Designing an antibody Fv against RNA polymerase subunit omega

A methionine in a loop near the C-terminus, with acidic and hydrophobic neighbours, marks this site on DNA-directed RNA polymerase subunit omega from Nitrospinota. Every structure and binding outcome here is a computer model's prediction, not a measurement.

Target sequence: MDEILVLEKKALDVVKSRYLLCILVAQRIHQLEKGAQPTIEVKEAEYDSPKSFYELSLREIIEGNMDLEQISA

Starting Fv: VH: EVQLVQSGAEVKKPGASVKVSCKASGYIFGLNQIHWVRQAPGQGLEWIGGIAPATGRTFYRRKFQGRVTMTADTSTSTVYMELSSLRSEDTAVYYCARGAGGGTAGGYWGQGTLVTVSS VL: DVQVTQSPSSLSASVGDRVTITCRSSESITSSNGGSFLSWYLHKPGKAPQLLIYEISNRASGVPDRFSGSGSGTDFTLTISSLQPEDFATYYCQQRRGDTFTFGQGTKVEIK

Co-folded model of the target and the binder:
Amino acid sequence: MDEILVLEKKALDVVKSRYLLCILVAQRIHQLEKGAQPTIEVKEAEYDSPKSFYELSLREIIEGNMDLEQISA
Amino acid sequence: EVQLVQSGAEVKKPGASVKVSCKASGYIFGLNQIHWVRQAPGQGLEWIGGIAPATGRTFYRRKFQGRVTMTADTSTSTVYMELSSLRSEDTAVYYCARGAGGGTAGGYWGQGTLVTVSS
Amino acid sequence: DVQVTQSPSSLSASVGDRVTITCRSSESITSSNGGSFLSWYLHKPGKAPQLLIYEISNRASGVPDRFSGSGSGTDFTLTISSLQPEDFATYYCQQRRGDTFTFGQGTKVEIK
């Protein structure tokens, strides 16, 4: 519980806009649901639902691993 | 539009250091890793390392560990690469590149910076 | 560190030819969820490299459909279905595993 709130705050600090953060995360969750490969190492059993894709998307944003063709500034 | 603009050419003597800058614009600076890649005359592309600007976390090719330092300045949207203890073999064009999803080192590239190391 | 080796090192071809370049990694570059981070770049003298293919087979924006990528495990291929005059360049594969990024040594495609 506290871990996801920390991740949200860190990702917001990167993006500087809650509106844009919501768009980026939604787009990335959709890509992950369609089978896109995560940019960080994950265990399959831990990331198999929309909630876990949300956490994964936040981690990817923090690490600077976002897909540029799907996002514009 | 996304742009990466690098500092100008440098001429250095062996044993010196060089610091190359890469100013990013047209996107959210911390959103993407910045990588450095060089090409020596007659040689292929060689990855040096990268930095995640949001966290400052760096990762270097083992060959350069101990000689390279990368930093990011979020207030100016600029990444720096410093290479120390220069040798003639370090003569190359140095590129910064913005990493992207899909494990790429660079979807957008700077114009390159020639660093010449000579006596 | 994972090494990637391209073959051939150079080739001569004519406009219209089908060109195939291979990239072989020293160990599997498959992530825990089955994907592989392998990219292809085009590089011409005096210009910055240009991304062509990412994640084995996805064309980057603006890349013509004559370029395609395939492969798995340790063996990957870039194919140019009908070589054009602007395609004479040096091609590089690039892998990522964790925080390690490695370029192949390059394949120079020259006019016959």

Each round mutates the parent, the best design so far. Antibody residues are labelled heavy or light, and numbering runs sequentially along each chain instead of following an antibody scheme.

1. Q: What do light S31→R, N33→R, G35→N and F37→Y do in CDR-L1? A: Predicted binding is about the same, and the parent stays. Light R33 gains a salt bridge to target E44 and hydrogen bonds to the backbone of target L32 and A36, while light R31 and Y37 bond to the backbone of target P38. These gains may be offset by the loss of light F37's packing and of the bonds from light S31 and G35 to target Q37.

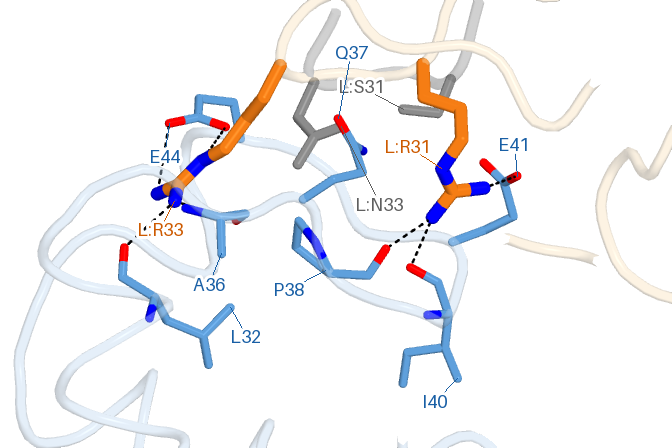
Light N33→R and S31→R, with old side chains gray, new ones orange and target residues, including Q37, P38 and E44, blue. The close-ups each come from a single predicted structure, whose polar contacts are dashed; the text goes by what most predictions agree on, which may be fewer bonds.

2. Q: How do heavy N32→F and Y108→W fare with light S32→K and F37→Q? A: The design comes out behind in the prediction, with no reliable pose. In the parent, heavy N32 bonds to the backbone of target M66, light S32 bonds to target E41 and V42, and light F37 rests against target Q37 and T39. Disturbing any of these could be responsible.

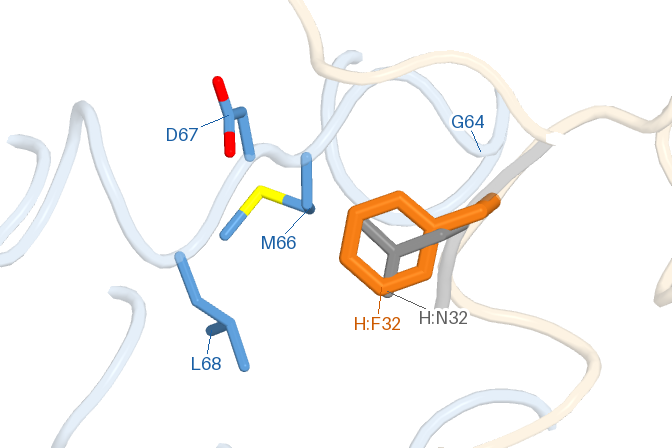
Heavy N32→F beside target G64, M66, D67 and L68.

3. Q: What about heavy I28→F and N32→G in CDR-H1? A: Predicted binding is weaker. The model cannot place this variant with confidence, so its contacts are unknown. Glycine has no side chain to reach target M66 and L68, and phenylalanine may fit poorly where isoleucine lies against target V15 and L20.

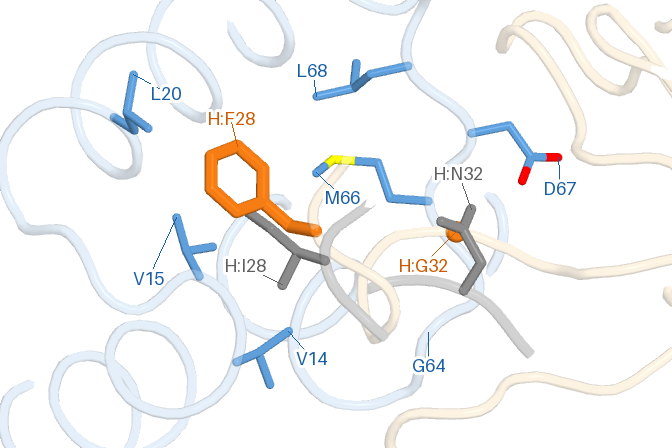
Heavy I28→F and N32→G near target V15, L20, M66 and L68.

4. Q: What follows from heavy Y27→E and I28→F with light S32→L and N33→A? A: The modelled interface deteriorates. Heavy F28 keeps target L20 but loses V15, and light L32 gives up serine's hydrogen bonds to target E41 and V42. The other mutated positions make little or no contact before or after, so those losses are the likelier causes.

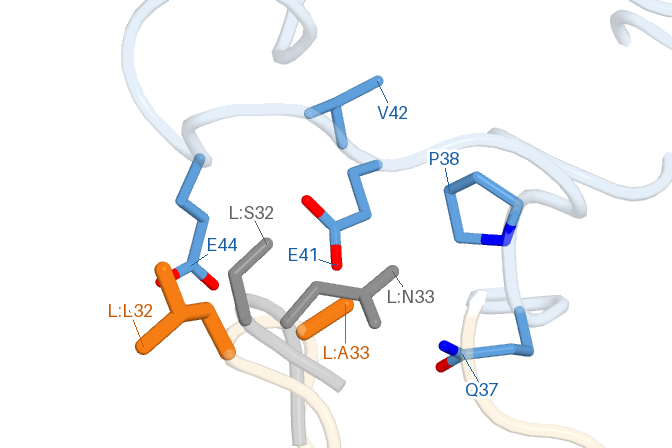
Light N33→A and S32→L near target Q37, E41, V42 and E44.

5. Q: What happens with heavy G99→L and light S36→N? A: Predicted binding is stronger, and this becomes the parent. Heavy L99, in CDR-H3, makes no steady contact, and light N36 loses a backbone bond to target Q37. However, the pose shifts, pairing the backbones of light N33 and G35 with those of target V42 and P38, respectively. The benefit therefore seems indirect.

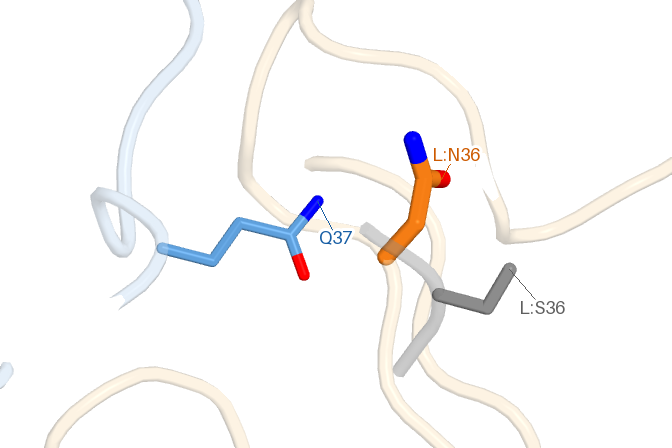
Light S36→N beside target Q37.

6. Q: What does heavy G102→N do alone? A: The modelled interface improves, and the mutation is carried forward. The glycine only grazes target T39, and the asparagine adds faint contact with target D67 and Q70. The firmer gains lie elsewhere: heavy L31 meets target L68, while heavy A100 packs against target N65 and the heavy G101 backbone bonds to it. Replacing a flexible glycine may help settle CDR-H3.

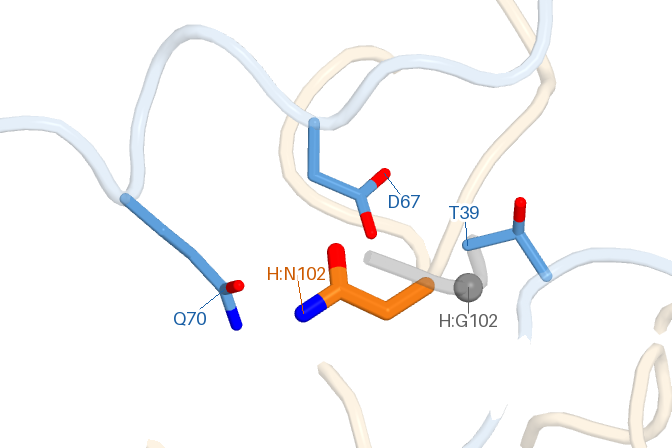
Heavy G102→N near target T39, D67 and Q70.

7. Q: How do heavy G101→H and Y108→R affect CDR-H3? A: This variant is expected to be a weaker binder. Histidine leans on target T39, but the glycine's backbone bond to target N65 disappears, as does heavy A100's packing there. Heavy R108 forms no salt bridge with target E69, which the tyrosine brushes. The looser hold on target N65 is a plausible cause.

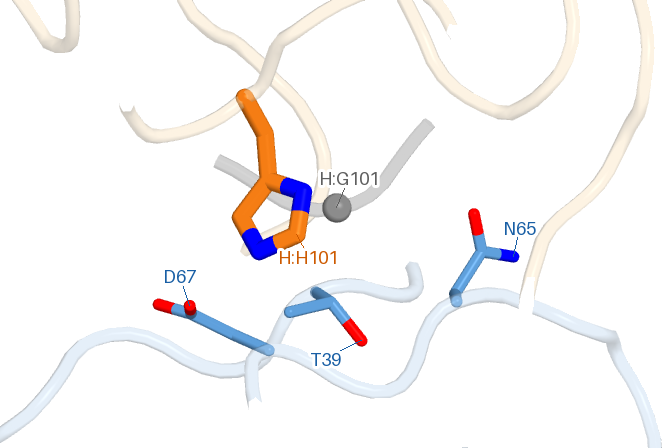
Heavy G101→H near target T39, N65 and D67, with the old binder laid onto the new pose.

8. Q: What is the effect of heavy G30→L by itself? A: Predicted binding is much weaker. Leucine packs against target V14, which glycine only skims, and heavy N102 settles against target T39. But heavy L31, A54 and A100 lose their packing on target L24, V14 and N65, respectively. In this parent, the added bulk appears to displace other contacts.

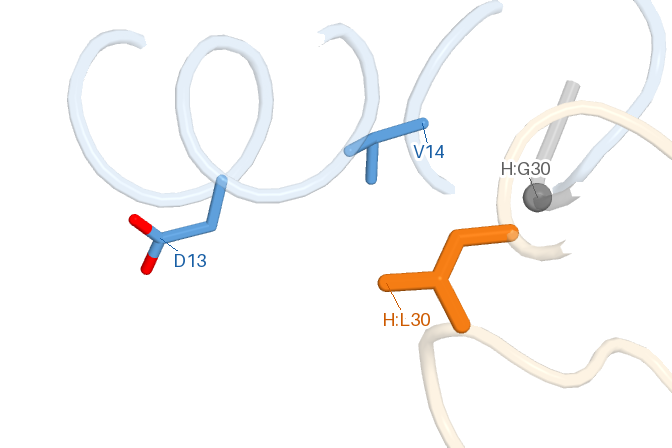
Heavy G30→L beside target D13 and V14.

9. Q: What comes of heavy L31→F, R57→Y, G101→N and N102→S? A: The design falls far behind in the prediction and has no dependable pose. In the parent, heavy L31 sits among target V14, L24, I61, M66 and L68, a hydrophobic cluster that may not accommodate a ring. The CDR-H3 mutations could also disturb the bond to target N65, so the cause stays open.

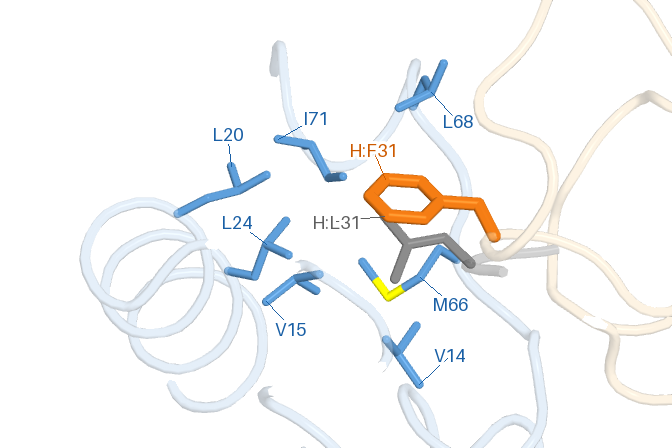
Heavy L31→F among target V14, L24, M66 and L68.

10. Q: How do light N36→L and F37→S fare? A: The modelled interface deteriorates sharply. Neither new residue keeps steady contact, and serine is probably too small to replace the ring lying on target Q37 and T39. Heavy A100 and G101 also let go of target N65, suggesting that CDR-L1 helps position the heavy chain.

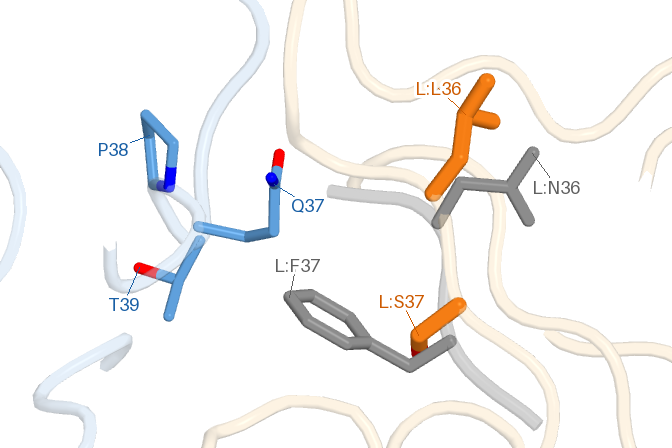
Light F37→S and N36→L near target Q37, P38 and T39.

11. Q: What does heavy I28→Y do on its own? A: Predicted binding is weaker. Like phenylalanine in round 4, tyrosine retains target L20 and loses V15. With the mutation isolated, there is firmer reason to infer that a branched aliphatic side chain fits this hydrophobic patch better than a flat ring.

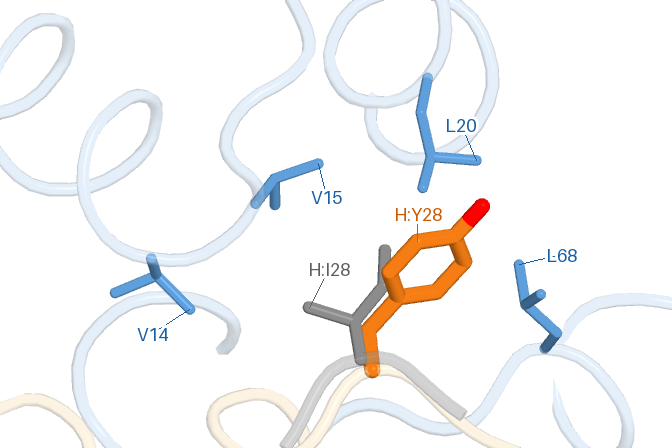
Heavy I28→Y near target V14, V15, L20 and L68.

12. Q: What about heavy N32→L, N102→G and T104→P with light F37→Y? A: The result is expected to be a much weaker binder. Heavy L32 touches target N65, but its side chain cannot hydrogen-bond to target M66. Heavy P104 meets target D67, and light Y37 trades packing for a bond to target P38. Heavy A100 and G101 release target N65, and light N33 loses its backbone pairing with target V42. The new contacts seem poor compensation, though no single mutation can be blamed.

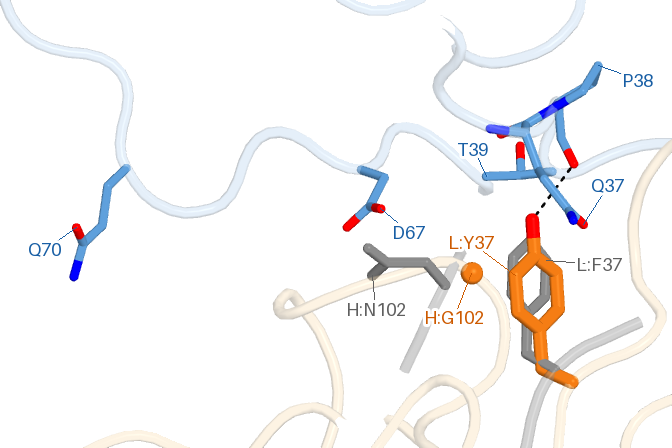
Light F37→Y and heavy N102→G near target Q37, P38, T39 and D67.

13. Q: What happens with heavy G30→L, A105→V and G106→L plus light Y54→N? A: The design comes out ahead in the prediction and becomes the parent. Light N54, in the framework, gains packing on target I71, which heavy V105 also brushes, while heavy L106 makes no steady contact. Heavy N102 now bonds to target Q31, and heavy V2 and L99 reach target E69 and N65, respectively. In exchange, heavy L31 leaves target L68, and heavy A100 and G101 lose their hold on target N65. Heavy L30 meets target V14 just as in round 8, where it is harmful alone, so the gain probably depends on the accompanying mutations.

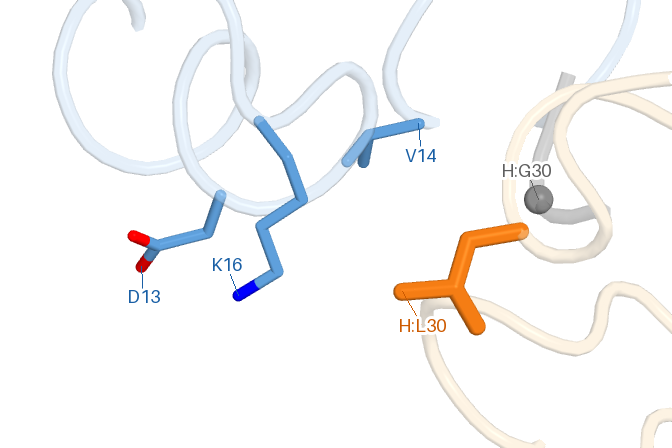
Heavy G30→L near target D13, V14 and K16.

14. Q: What do heavy I28→F, A100→G and N102→G do with light G35→N? A: Predicted binding is far weaker, and the pose is too uncertain to read. In this parent, heavy N102 bonds to target Q31 and D67 and rests on target M66, so glycine removes a well-connected side chain. The ring at heavy 28 may contribute too, as may replacing light G35, whose backbone bonds to target Q37 and P38.

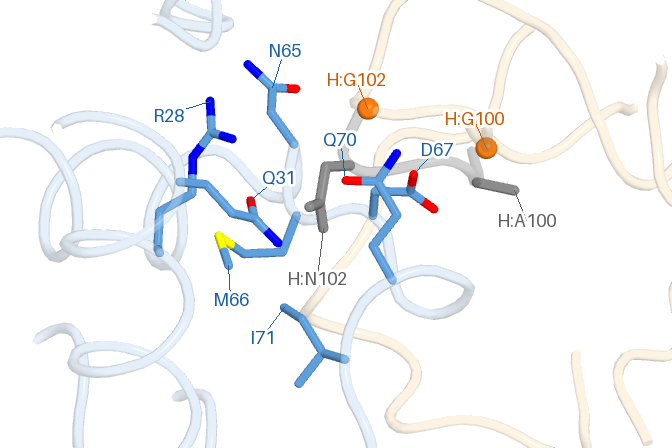
Heavy N102→G and A100→G near target Q31, M66, D67 and I71.

15. Q: How do heavy A54→G and L99→W fare with light N36→H and F37→R? A: The modelled interface deteriorates greatly. The pose shifts, light H36 loses the backbone bond to target Q37, and light R37 leaves target Q37 and T39 to graze I40 and E41. Heavy W99 still meets target N65, and heavy G54 remains marginal. Heavy G101 gains a bond to target D67, but heavy N102 loses target Q31 and M66, and heavy V2 loses target E69. Disrupting CDR-L1 and CDR-H3 together may explain the large drop.

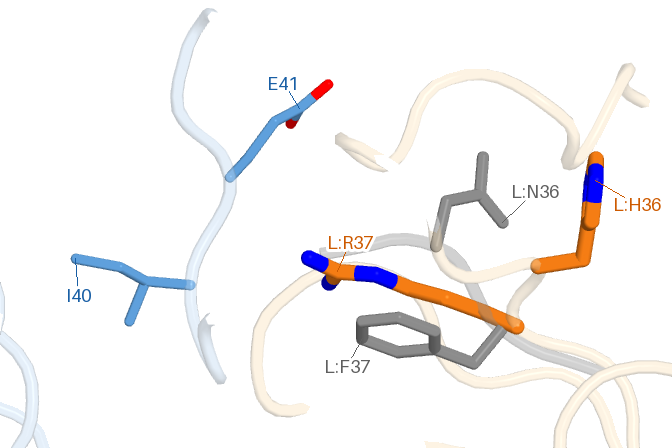
Light F37→R and N36→H near target I40 and E41, with the old binder laid onto the new pose.

16. Q: What follows from heavy Y27→W with light N33→V, R59→Q and R96→L? A: This design comes out far behind in the prediction. Light V33 keeps the backbone pairing with target V42 and adds packing, while heavy 27 and light 59 have little or no contact either way. Light L96 cannot make arginine's hydrogen bond to target N65. Heavy V2 and Y108 also leave target E69, and heavy L31 trades target L24 for L68. These losses apparently outweigh new bonds from heavy N32 and Q33 to target D67 and N65.

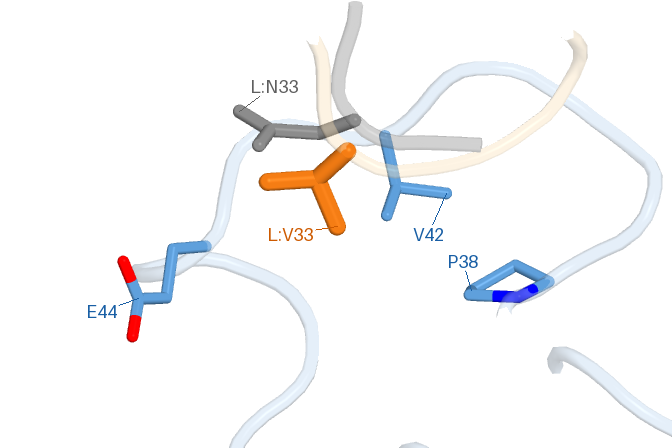
Light N33→V beside target P38, V42 and E44.

The best design overall comes from round 13, with predicted binding far stronger than at the start. It carries heavy G30→L, G99→L, G102→N, A105→V and G106→L, and light S36→N and Y54→N.

Final Fv: VH: EVQLVQSGAEVKKPGASVKVSCKASGYIFLLNQIHWVRQAPGQGLEWIGGIAPATGRTFYRRKFQGRVTMTADTSTSTVYMELSSLRSEDTAVYYCARLAGNGTVLGYWGQGTLVTVSS VL: DVQVTQSPSSLSASVGDRVTITCRSSESITSSNGGNFLSWYLHKPGKAPQLLINEISNRASGVPDRFSGSGSGTDFTLTISSLQPEDFATYYCQQRRGDTFTFGQGTKVEIK

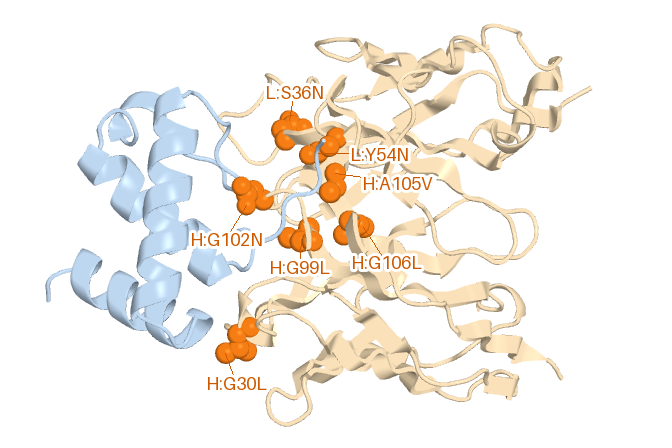
The whole final complex, with the target pale blue, the binder pale orange and side chains that differ from the start as orange spheres.

What does this target want from a binder? The predictions favor hydrogen bonds along target E63 to D67, many of them to its backbone. Amide side chains at heavy N32, Q33 and N102 supply these, helped by the heavy G103 backbone and light R96. Arginines complement the acidic surface: heavy R57 pairs with target E63, heavy R98 with target D67 and E69, and light R97 with target E41, although no round isolates their value.

Against target V14, V15 and L24, the predictions favor aliphatic side chains at heavy I28 and L31, while leucine at heavy 30 appears to depend on its surroundings. Along target Q37 to V42, they favor backbone bonds from light N33, G35 and N36, with an aromatic ring at light 37. Light N54 and S61 extend the interface to target I71.

The clearest thing to avoid is a ring at heavy 28. On the less direct evidence of combined mutations, the predictions also disfavor removing the amides at heavy 32 and 102, the glycine at heavy 101, the ring at light 37 or the arginine at light 96.